User: My target is an HPt domain-containing protein from Burkholderiales: MKQFFHTLTGLQGGIGLYKEGIDEFLLSHGYPRYKEEVEAIRDGLEDLGLYEVVRGAIDRSEVLVREGQFEEAEMLVLEANRKLSKASGVDDDLRRLYKSAND

My starting minibinder is: SFDDFIEVIADEFMEDVEEFLVEKAPPSTTKKALKKLIKRIKKNFKKIVKKQLAIMLGVDDDDN

Modelled complex:
């Protein structure tokens, strides 16, 4: 689950890099791989009640990226990743690390 | 640390991106030019993800 948070964060950041041409990487290489990974952990996501949210965000953001609506795509993925971080405990870990870095 | 966490994610993301860039680079692209591009993309990725994670923590421009 925490490793998949890394994957979804990679997608989230990659959408933000559309000005560098990373959208071409996402559409040709990223999204096919992210779909494989989400299906590999489907049971775990369903146990958290998050499969529909996460898979839906991947599928919908792919459409938005293909249409050039990068900000909307980024926010869809960010919202799904926020829910994943809370359910997986990564949110608490990140809060501790963030506060330490900013103190 | 938070920066180390972002570095790990950036390394994982860039591994796939590097492979893509090598595959798609025009034949005239030098190895030096490709390395510079990869470094710029990784730097920009880390900057963007740092901002995104702060937002995702739910409030995060308001935190100290």
């Amino acid at each position: 689950m925490k490793q998949f948070f890394h994957t979804l964060t990679g997608l989230q950041g990659g959408i933000g890099l559309y000005k560098e041409g990373i959208d071409e990487f996402l559409l040709s290489h990223g999204y096919p791989r992210y779909k494989e990974e989400v299906e590999a952990i489907r049971d775990g996501l369903e146990d958290l009640g998050l499969y529909e949210v996460v898979r839906g965000a991947i599928d919908r953001s792919e459409v938005l990226v293909r249409e050039g609506q990068f900000e909307e795509a980024e926010m869809l993925v960010l919202e799904a990743n926020r829910k994943l971080s809370k359910a997986s405990g990564v949110d608490d870990d990140l809060r501790r690390l963030y506060k330490s870095a900013n103190d | 640390s938070f920066d180390d966490f972002i570095e790990v994610i950036a390394d994982e993301f860039m591994e796939d991106v590097e492979e893509f860039l090598v595959e798609k680079a025009p034949p005239s692209t030098t190895k030096k030019a490709l390395k510079k591009l990869i470094k710029r993309i990784k730097k920009n990725f880390k900057k963007i993800v740092k901002k995104q994670l702060a937002i995702m923590l739910g409030v995060d421009d308001d935190d100290n």

How does it sit?

Model: The structures and binding effects here all come from computation, not from experiments. The binder lays two helices against a largely helical surface. In the middle, its Phe13 and Phe45 cover a patch containing the target's Gly10, Gly13 and Gly14. At one end, its Phe2, Phe5 and Leu57 gather around target Leu94. At the other, its Phe20 meets target Phe25, and its Asp16 and Arg40 form salt bridges with target Arg33 and Glu20, respectively.

User: Taking that as the working design, what if the binder changes phenylalanine 13 to serine, leucine 57 to glycine and asparagine 64 to arginine?

Model: Phe13 covers target Gly10, Gly14 and Phe25, Leu57 rests against target Leu94, Arg95 and Tyr98, and Asn64 is free. This candidate is predicted to destabilize the complex strongly. Ser13 and Gly57 only graze the target, so losing hydrophobic bulk at both sites probably explains it.

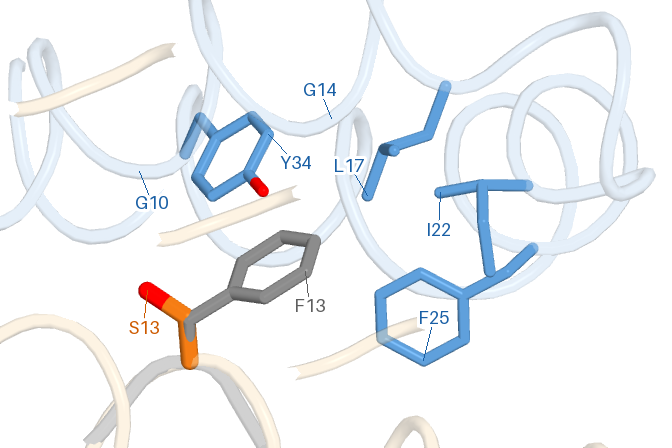
Binder phenylalanine 13 to serine near target Gly10, Gly14 and Phe25, with the old side chain gray, the new one orange and target residues blue. Only one of the repeated predictions is pictured each time, with dashes for its possible hydrogen bonds; the text follows the consensus of the predictions, so the two can differ.

User: What about isoleucine 9 to phenylalanine with asparagine 64 to isoleucine?

Model: Ile9 lies against target His6 and Thr9, while Asn64 has no partner. The pair is computed to be unfavorable. Phe9 also reaches target Phe5, but the binder's own Phe5 loses that contact and its Glu12 loses a hydrogen bond to target Gln3. The ring may displace its neighbors.

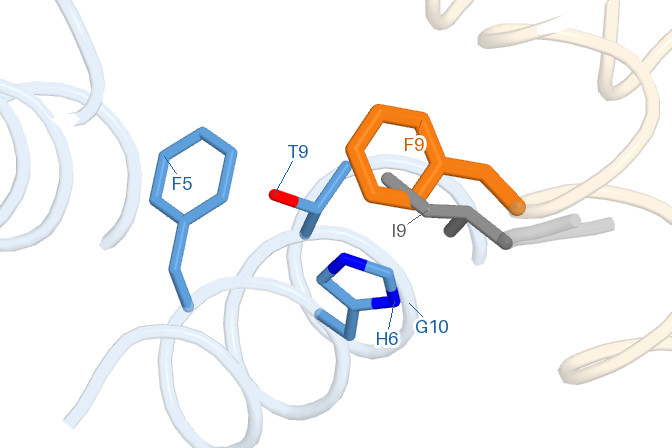
Binder isoleucine 9 to phenylalanine, beside target Phe5, His6 and Thr9.

User: Suppose I change phenylalanine 2 to tyrosine, phenylalanine 13 to valine and phenylalanine 45 to glutamine.

Model: Phe2 touches target Leu94, Leu97 and Tyr98, while Phe13 and Phe45 share the glycine patch. These swaps are computed to be strongly unfavorable. Tyr2 keeps only target Tyr98, Val13 only Gly10, and Gln45 only Gly13. Glycines have no side chain and leave a shallow surface, which broad rings probably cover better.

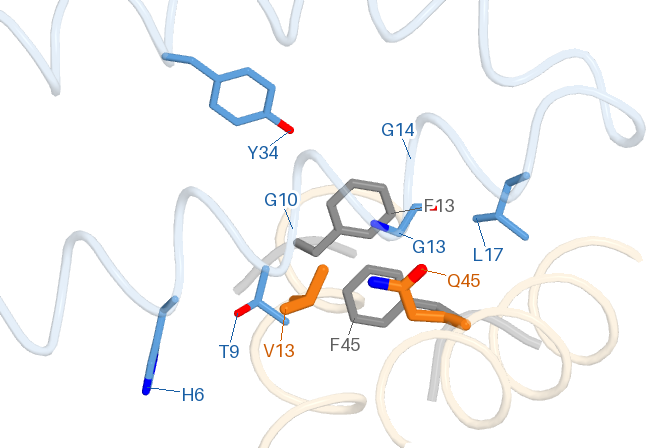
Binder phenylalanine 45 to glutamine and phenylalanine 13 to valine, over target Gly10, Gly13 and Gly14.

User: And phenylalanine 45 to isoleucine with alanine 54 to glycine?

Model: Phe45 covers target Gly10, Gly13 and Leu17, and Ala54 makes no lasting contact. The candidate is predicted to destabilize the complex greatly. No reliable arrangement emerges, so new contacts cannot be read. Isoleucine may fit the patch poorly, and glycine may loosen the helix.

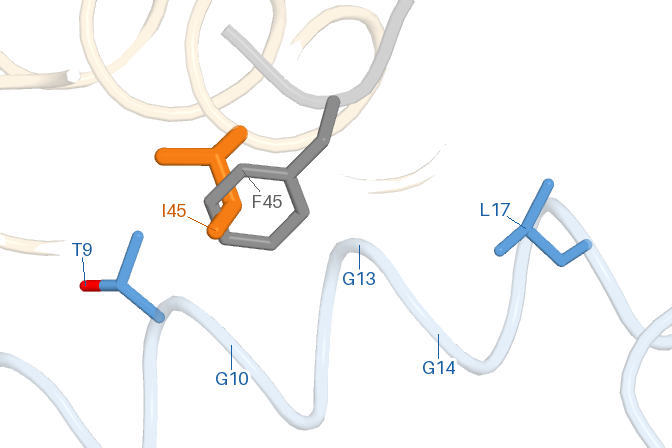
Binder phenylalanine 45 to isoleucine, near target Gly10, Gly13 and Leu17.

User: How about isoleucine 9 to phenylalanine, phenylalanine 45 to methionine and alanine 54 to valine?

Model: Ile9 meets target His6 and Thr9, Phe45 spans the glycine patch, and Ala54 is unengaged. The prediction is strongly unfavorable. Phe9 adds target Gly10 and Val54 reaches target Tyr98, but Met45 gives up Gly10, and binder Glu12 loses target Gln3. Hydrophobicity seems insufficient without the matching shape.

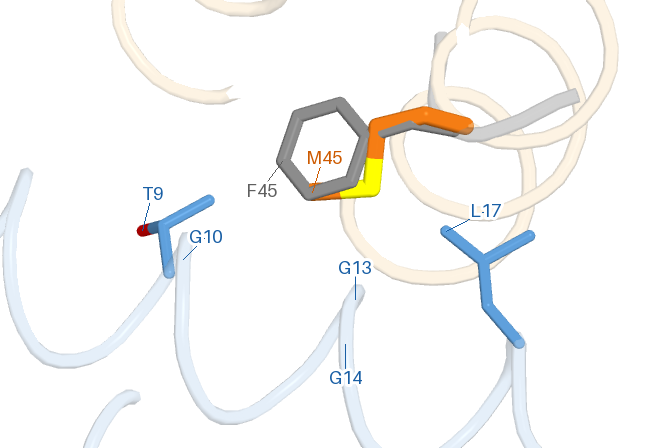
Binder phenylalanine 45 to methionine, near target Gly10, Gly13 and Leu17.

User: What happens with serine 1 to phenylalanine, phenylalanine 2 to lysine and asparagine 44 to leucine?

Model: Ser1 brushes target Leu97, Phe2 sits against the cluster around target Leu94, and Asn44 hydrogen-bonds to target Glu20. Together the swaps are predicted to destabilize the complex. Phe1 and Lys2 hardly reach the target, and Leu44 touches target Leu17 and Glu20 without a hydrogen bond. That lost bond, or a charge near the hydrophobic cluster, could be responsible.

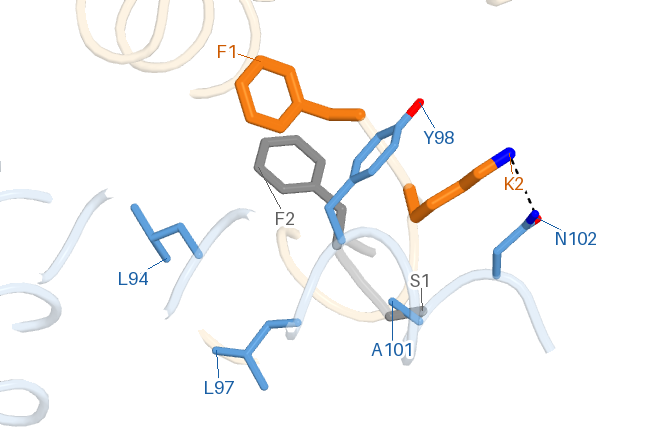
Binder phenylalanine 2 to lysine and serine 1 to phenylalanine, near target Leu94, Leu97 and Tyr98.

User: What of phenylalanine 5 to arginine, phenylalanine 45 to arginine and methionine 56 to glutamine?

Model: Binder Phe5 contacts target Phe5, Leu94 and Leu97, Phe45 covers the glycines, and Met56 lies among target Phe5, Leu78, Asn81 and Arg82. This is computed to be highly unfavorable. The binder has no dependable placement, plausibly because charged and polar groups are costly to bury at these sites.

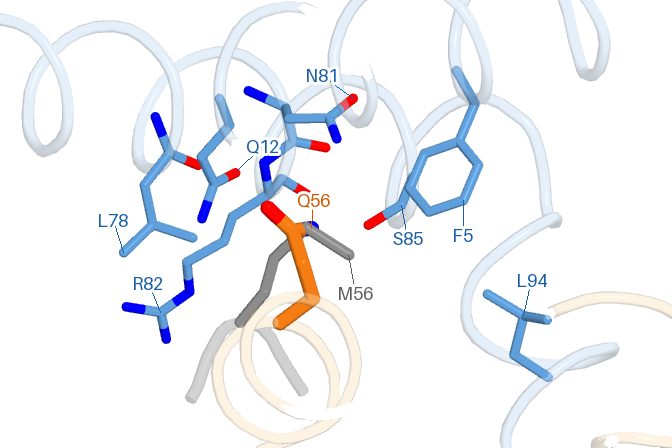
Binder methionine 56 to glutamine, among target Phe5, Leu78, Asn81 and Arg82.

User: And isoleucine 9 to asparagine, glutamate 12 to serine and phenylalanine 20 to lysine?

Model: Ile9 touches target His6 and Thr9, Glu12 hydrogen-bonds to target Gln3 and His6, and Phe20 leans on target Glu24 and Phe25. The set is computed to be unfavorable. Asn9 hydrogen-bonds to His6 and Lys20 lies along target Phe25 and His29, but Ser12 disengages and binder Phe13 loses Phe25. The gains apparently fail to cover the losses.

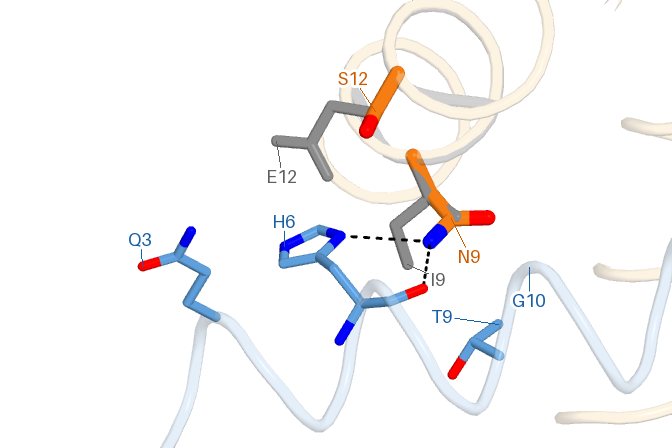
Binder isoleucine 9 to asparagine and glutamate 12 to serine, beside target Gln3, His6 and Thr9.

User: What if I change valine 17 to threonine, phenylalanine 45 to tyrosine and isoleucine 55 to proline?

Model: Val17 touches target Phe25, Phe45 the glycine patch, and Ile55 target Leu78. Strong destabilization of the complex is predicted. The binder shifts, Thr17 and Pro55 lose contact, and Tyr45 leaves the glycines for target Thr9 and a hydrogen bond with His6. The hydroxyl may not suit the patch, though proline could also disrupt the helix.

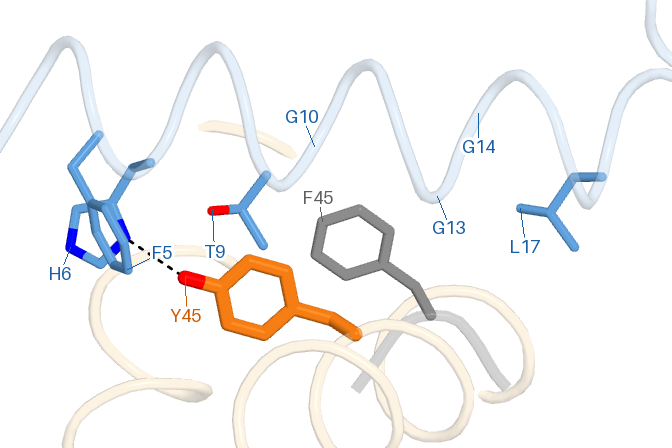
Binder phenylalanine 45 to tyrosine, near target His6, Thr9, Gly10 and Gly13.

User: How do phenylalanine 2 to serine, phenylalanine 5 to valine and glutamine 52 to asparagine fare?

Model: Both rings contact target Leu94 and Leu97, and Gln52 hydrogen-bonds to target Gln12, Glu74 and the Gly13 backbone. Predicted stability is essentially unchanged, so the working design stays. Ser2 touches target Tyr98, Val5 keeps Leu94, and Asn52 meets Gln12 without those bonds. The contacts don't explain this tolerance well, but these original side chains look dispensable.

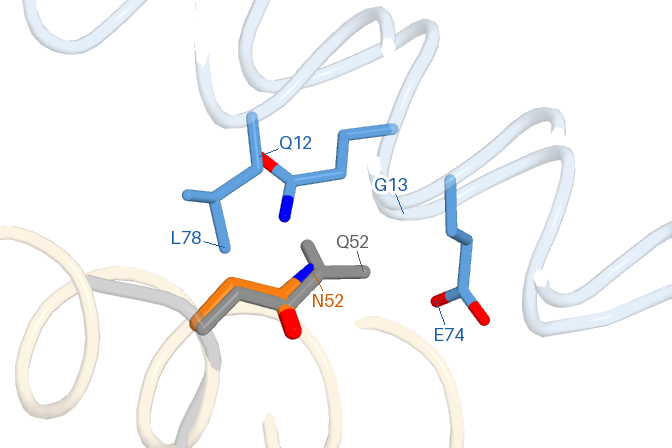
Binder glutamine 52 to asparagine, near target Gln12, Gly13 and Glu74.

User: What about isoleucine 9 to methionine, phenylalanine 20 to alanine and isoleucine 48 to glutamate?

Model: Ile9 meets target His6 and Thr9, Phe20 target Glu24 and Phe25, and Ile48 target Gly16 and Leu17. This candidate is predicted to destabilize the complex. Met9 keeps its partners, Ala20 retains only Phe25, and Glu48 loses Leu17 while sitting near target Glu74. Charge repulsion and reduced packing are both plausible causes.

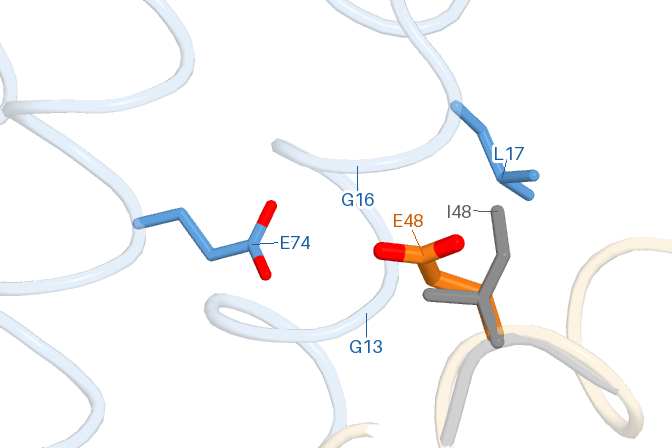
Binder isoleucine 48 to glutamate, near target Gly16, Leu17 and Glu74.

User: And valine 8 to alanine with phenylalanine 20 to tryptophan?

Model: Val8 skims target His6, and Phe20 rests on target Glu24 and Phe25. The pair is computed to be about neutral and is not carried forward. Ala8 has no partner, while Trp20 extends to target His29. This edge seems to have room for a larger ring.

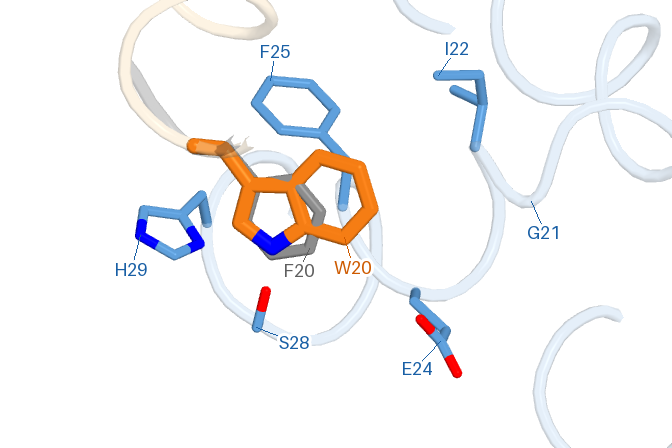
Binder phenylalanine 20 to tryptophan, beside target Glu24, Phe25 and His29.

User: Suppose I combine phenylalanine 20 to tryptophan, asparagine 44 to lysine and aspartate 62 to proline.

Model: Phe20 contacts target Glu24 and Phe25, Asn44 hydrogen-bonds to target Glu20, and Asp62 is free in the tail. The combination is predicted to stabilize the complex, and it becomes the working design. Trp20 adds a hydrogen bond to target Ser28, Lys44 forms a salt bridge with Glu20, and Pro62 grazes target Tyr98. The charge pairing is a plausible contributor, though no swap is isolated.

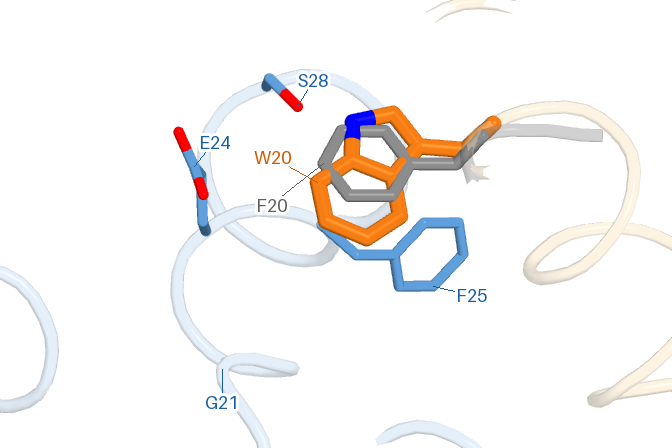
Binder phenylalanine 20 to tryptophan, beside target Glu24, Phe25 and Ser28.

User: From there, what about phenylalanine 13 to histidine with phenylalanine 45 to glutamine?

Model: Phe13 now covers target Gly10, Gly14, Ile22 and Phe25, and Phe45 covers Gly10, Gly13 and Leu17. These swaps are computed to be very unfavorable. His13 keeps only Gly10 and Phe25, and Gln45 only Leu17. Polar replacements probably cover the patch poorly, even when one is a ring.

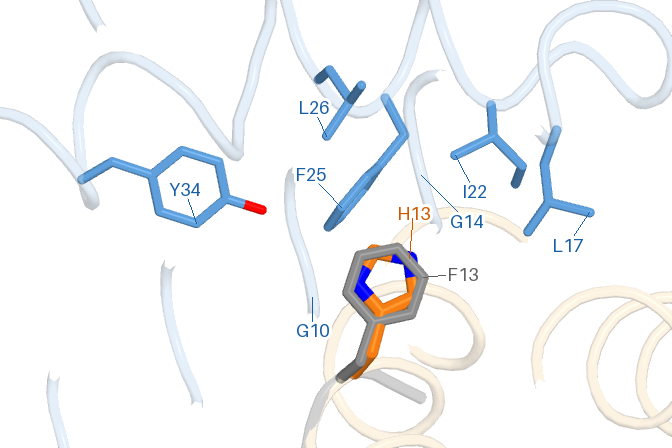
Binder phenylalanine 13 to histidine, near target Gly10, Gly14, Ile22 and Phe25.

User: How about valine 8 to alanine, lysine 44 to alanine and glutamine 52 to leucine?

Model: Val8 brushes target His6, Lys44 pairs with target Glu20, and Gln52 hydrogen-bonds around target Gln12 and Glu74. The result is computed to be unfavorable. Ala8 makes no contact, Ala44 loses the salt bridge, and Leu52 stays in place without hydrogen bonds. Since an earlier candidate tolerates losing those bonds, I suspect the salt bridge, or leucine's poor match with polar neighbors.

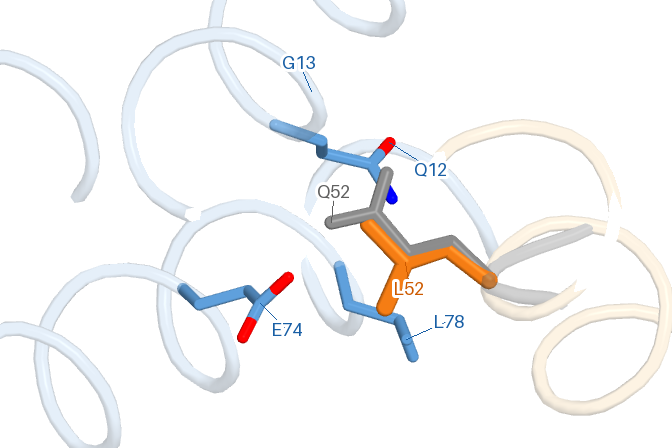
Binder glutamine 52 to leucine, near target Gln12, Gly13 and Glu74.

User: What do aspartate 3 to alanine and aspartate 61 to leucine do?

Model: Asp3 has no regular partner, and Asp61 just grazes target Tyr98. The pair is predicted to stabilize the complex, and both swaps join the working design. Ala3 is still free and Leu61 still only grazes Tyr98, so their contacts don't explain the gain. Removing negative charge from an acidic binder may help.

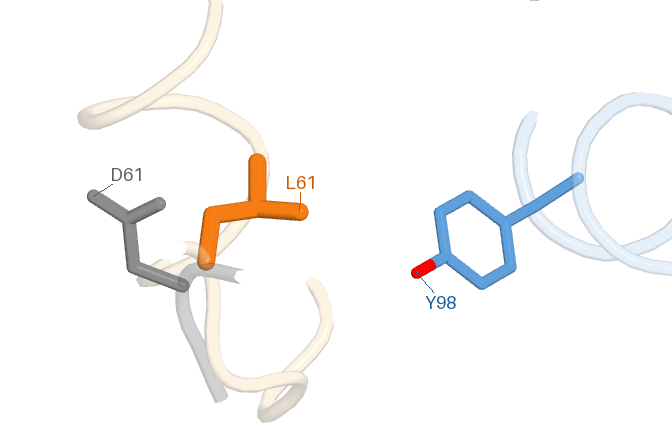
Binder aspartate 61 to leucine, near target Tyr98.

User: And leucine 37 to arginine with aspartate 60 to lysine?

Model: Neither Leu37 nor Asp60 holds a lasting contact. The computed effect is roughly neutral, leaving the working design as it is. Arg37 hydrogen-bonds to the backbone of target Glu20, and the Lys60 backbone bonds to target Tyr98. Such peripheral bonds may gain little over bonds to water, and shedding negative charge evidently does not always help.

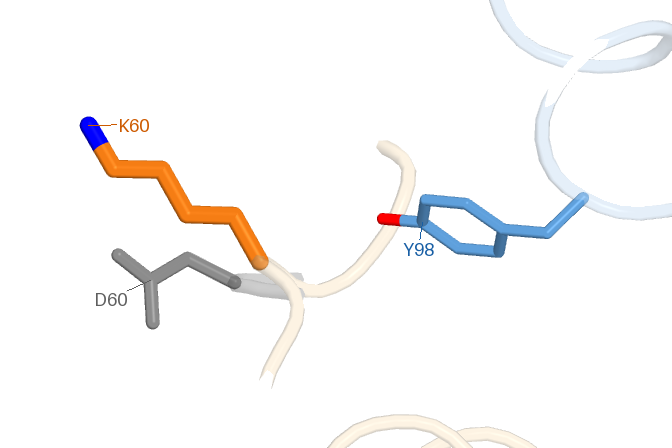
Binder aspartate 60 to lysine, near target Tyr98.

User: What about phenylalanine 13 to leucine with tryptophan 20 to methionine?

Model: Phe13 spans target Gly10, Gly14, Ile22 and Phe25, and in this design Trp20 lies on target Glu24, Phe25 and His29. The candidate is predicted to destabilize the complex severely. Leu13 makes only faint contacts, and Met20 loses Glu24. Leucine probably lacks the ring's reach, though either swap could contribute.

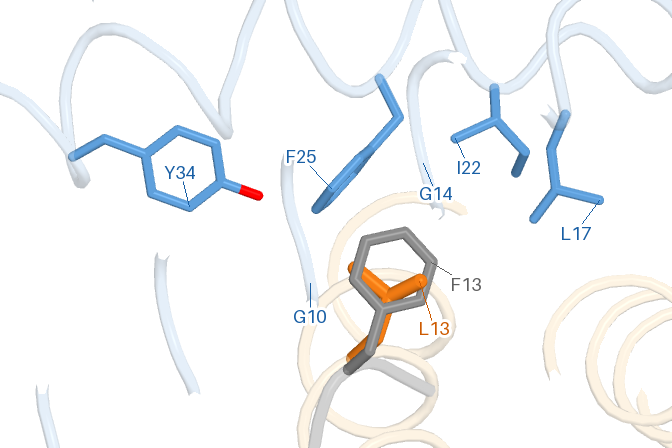
Binder phenylalanine 13 to leucine, near target Gly10, Gly14, Phe25 and Tyr34.

User: And glutamate 12 to glutamine with methionine 56 to tyrosine?

Model: Glu12 hydrogen-bonds to target Gln3 and His6, and Met56 sits among target Phe5, Asn81 and Arg82. The pair is computed to be strongly unfavorable. Gln12 on the binder keeps only its His6 bond. Tyr56 adds hydrogen bonds to target Gln12, Asn81 and the Leu78 backbone, but binder Gln52 and Leu57 lose their bonds to target Gly13 and Arg95, respectively. The bulkier ring may push its neighbors out of place.

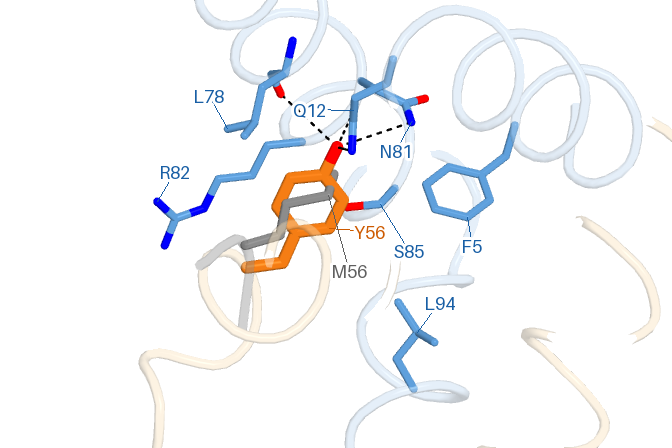
Binder methionine 56 to tyrosine, among target Gln12, Leu78, Asn81 and Arg82.

User: Which design comes out best overall?

Model: The best predicted design is: SFADFIEVIADEFMEDVEEWLVEKAPPSTTKKALKKLIKRIKKKFKKIVKKQLAIMLGVDLPDN

It carries aspartate 3 to alanine, phenylalanine 20 to tryptophan, asparagine 44 to lysine, aspartate 61 to leucine and aspartate 62 to proline. Its interface is modelled with confidence, and it is computed to be favorable relative to the start.

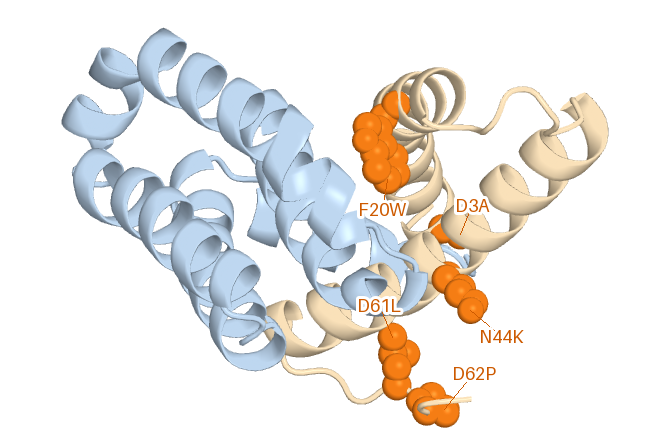
The final complex, with the target pale blue, the binder pale orange and side chains that differ from the start as orange spheres.

User: So what does this target want from a binder?

Model: Above all, the predictions favor phenylalanines at binder positions 13 and 45, covering the target's glycine patch. Every candidate replacing either is computed to be strongly unfavorable, although each includes other swaps. Around them, the predictions favor hydrophobic Ile9, Ile48, Met56 and Leu57, with Glu12 bonding to target Gln3 and His6. At the rim, they favor an aromatic ring at binder position 20 against target Phe25, and lysine at position 44 facing target Glu20. Binder positions 2, 5 and 52 can accept certain smaller side chains.

They argue against smaller or polar groups over the glycines, bulky rings at binder positions 9 and 56, an acid near target Glu74, and probably glycine or proline inside the helices. Added contacts appear to be worth little when they cost the central fit.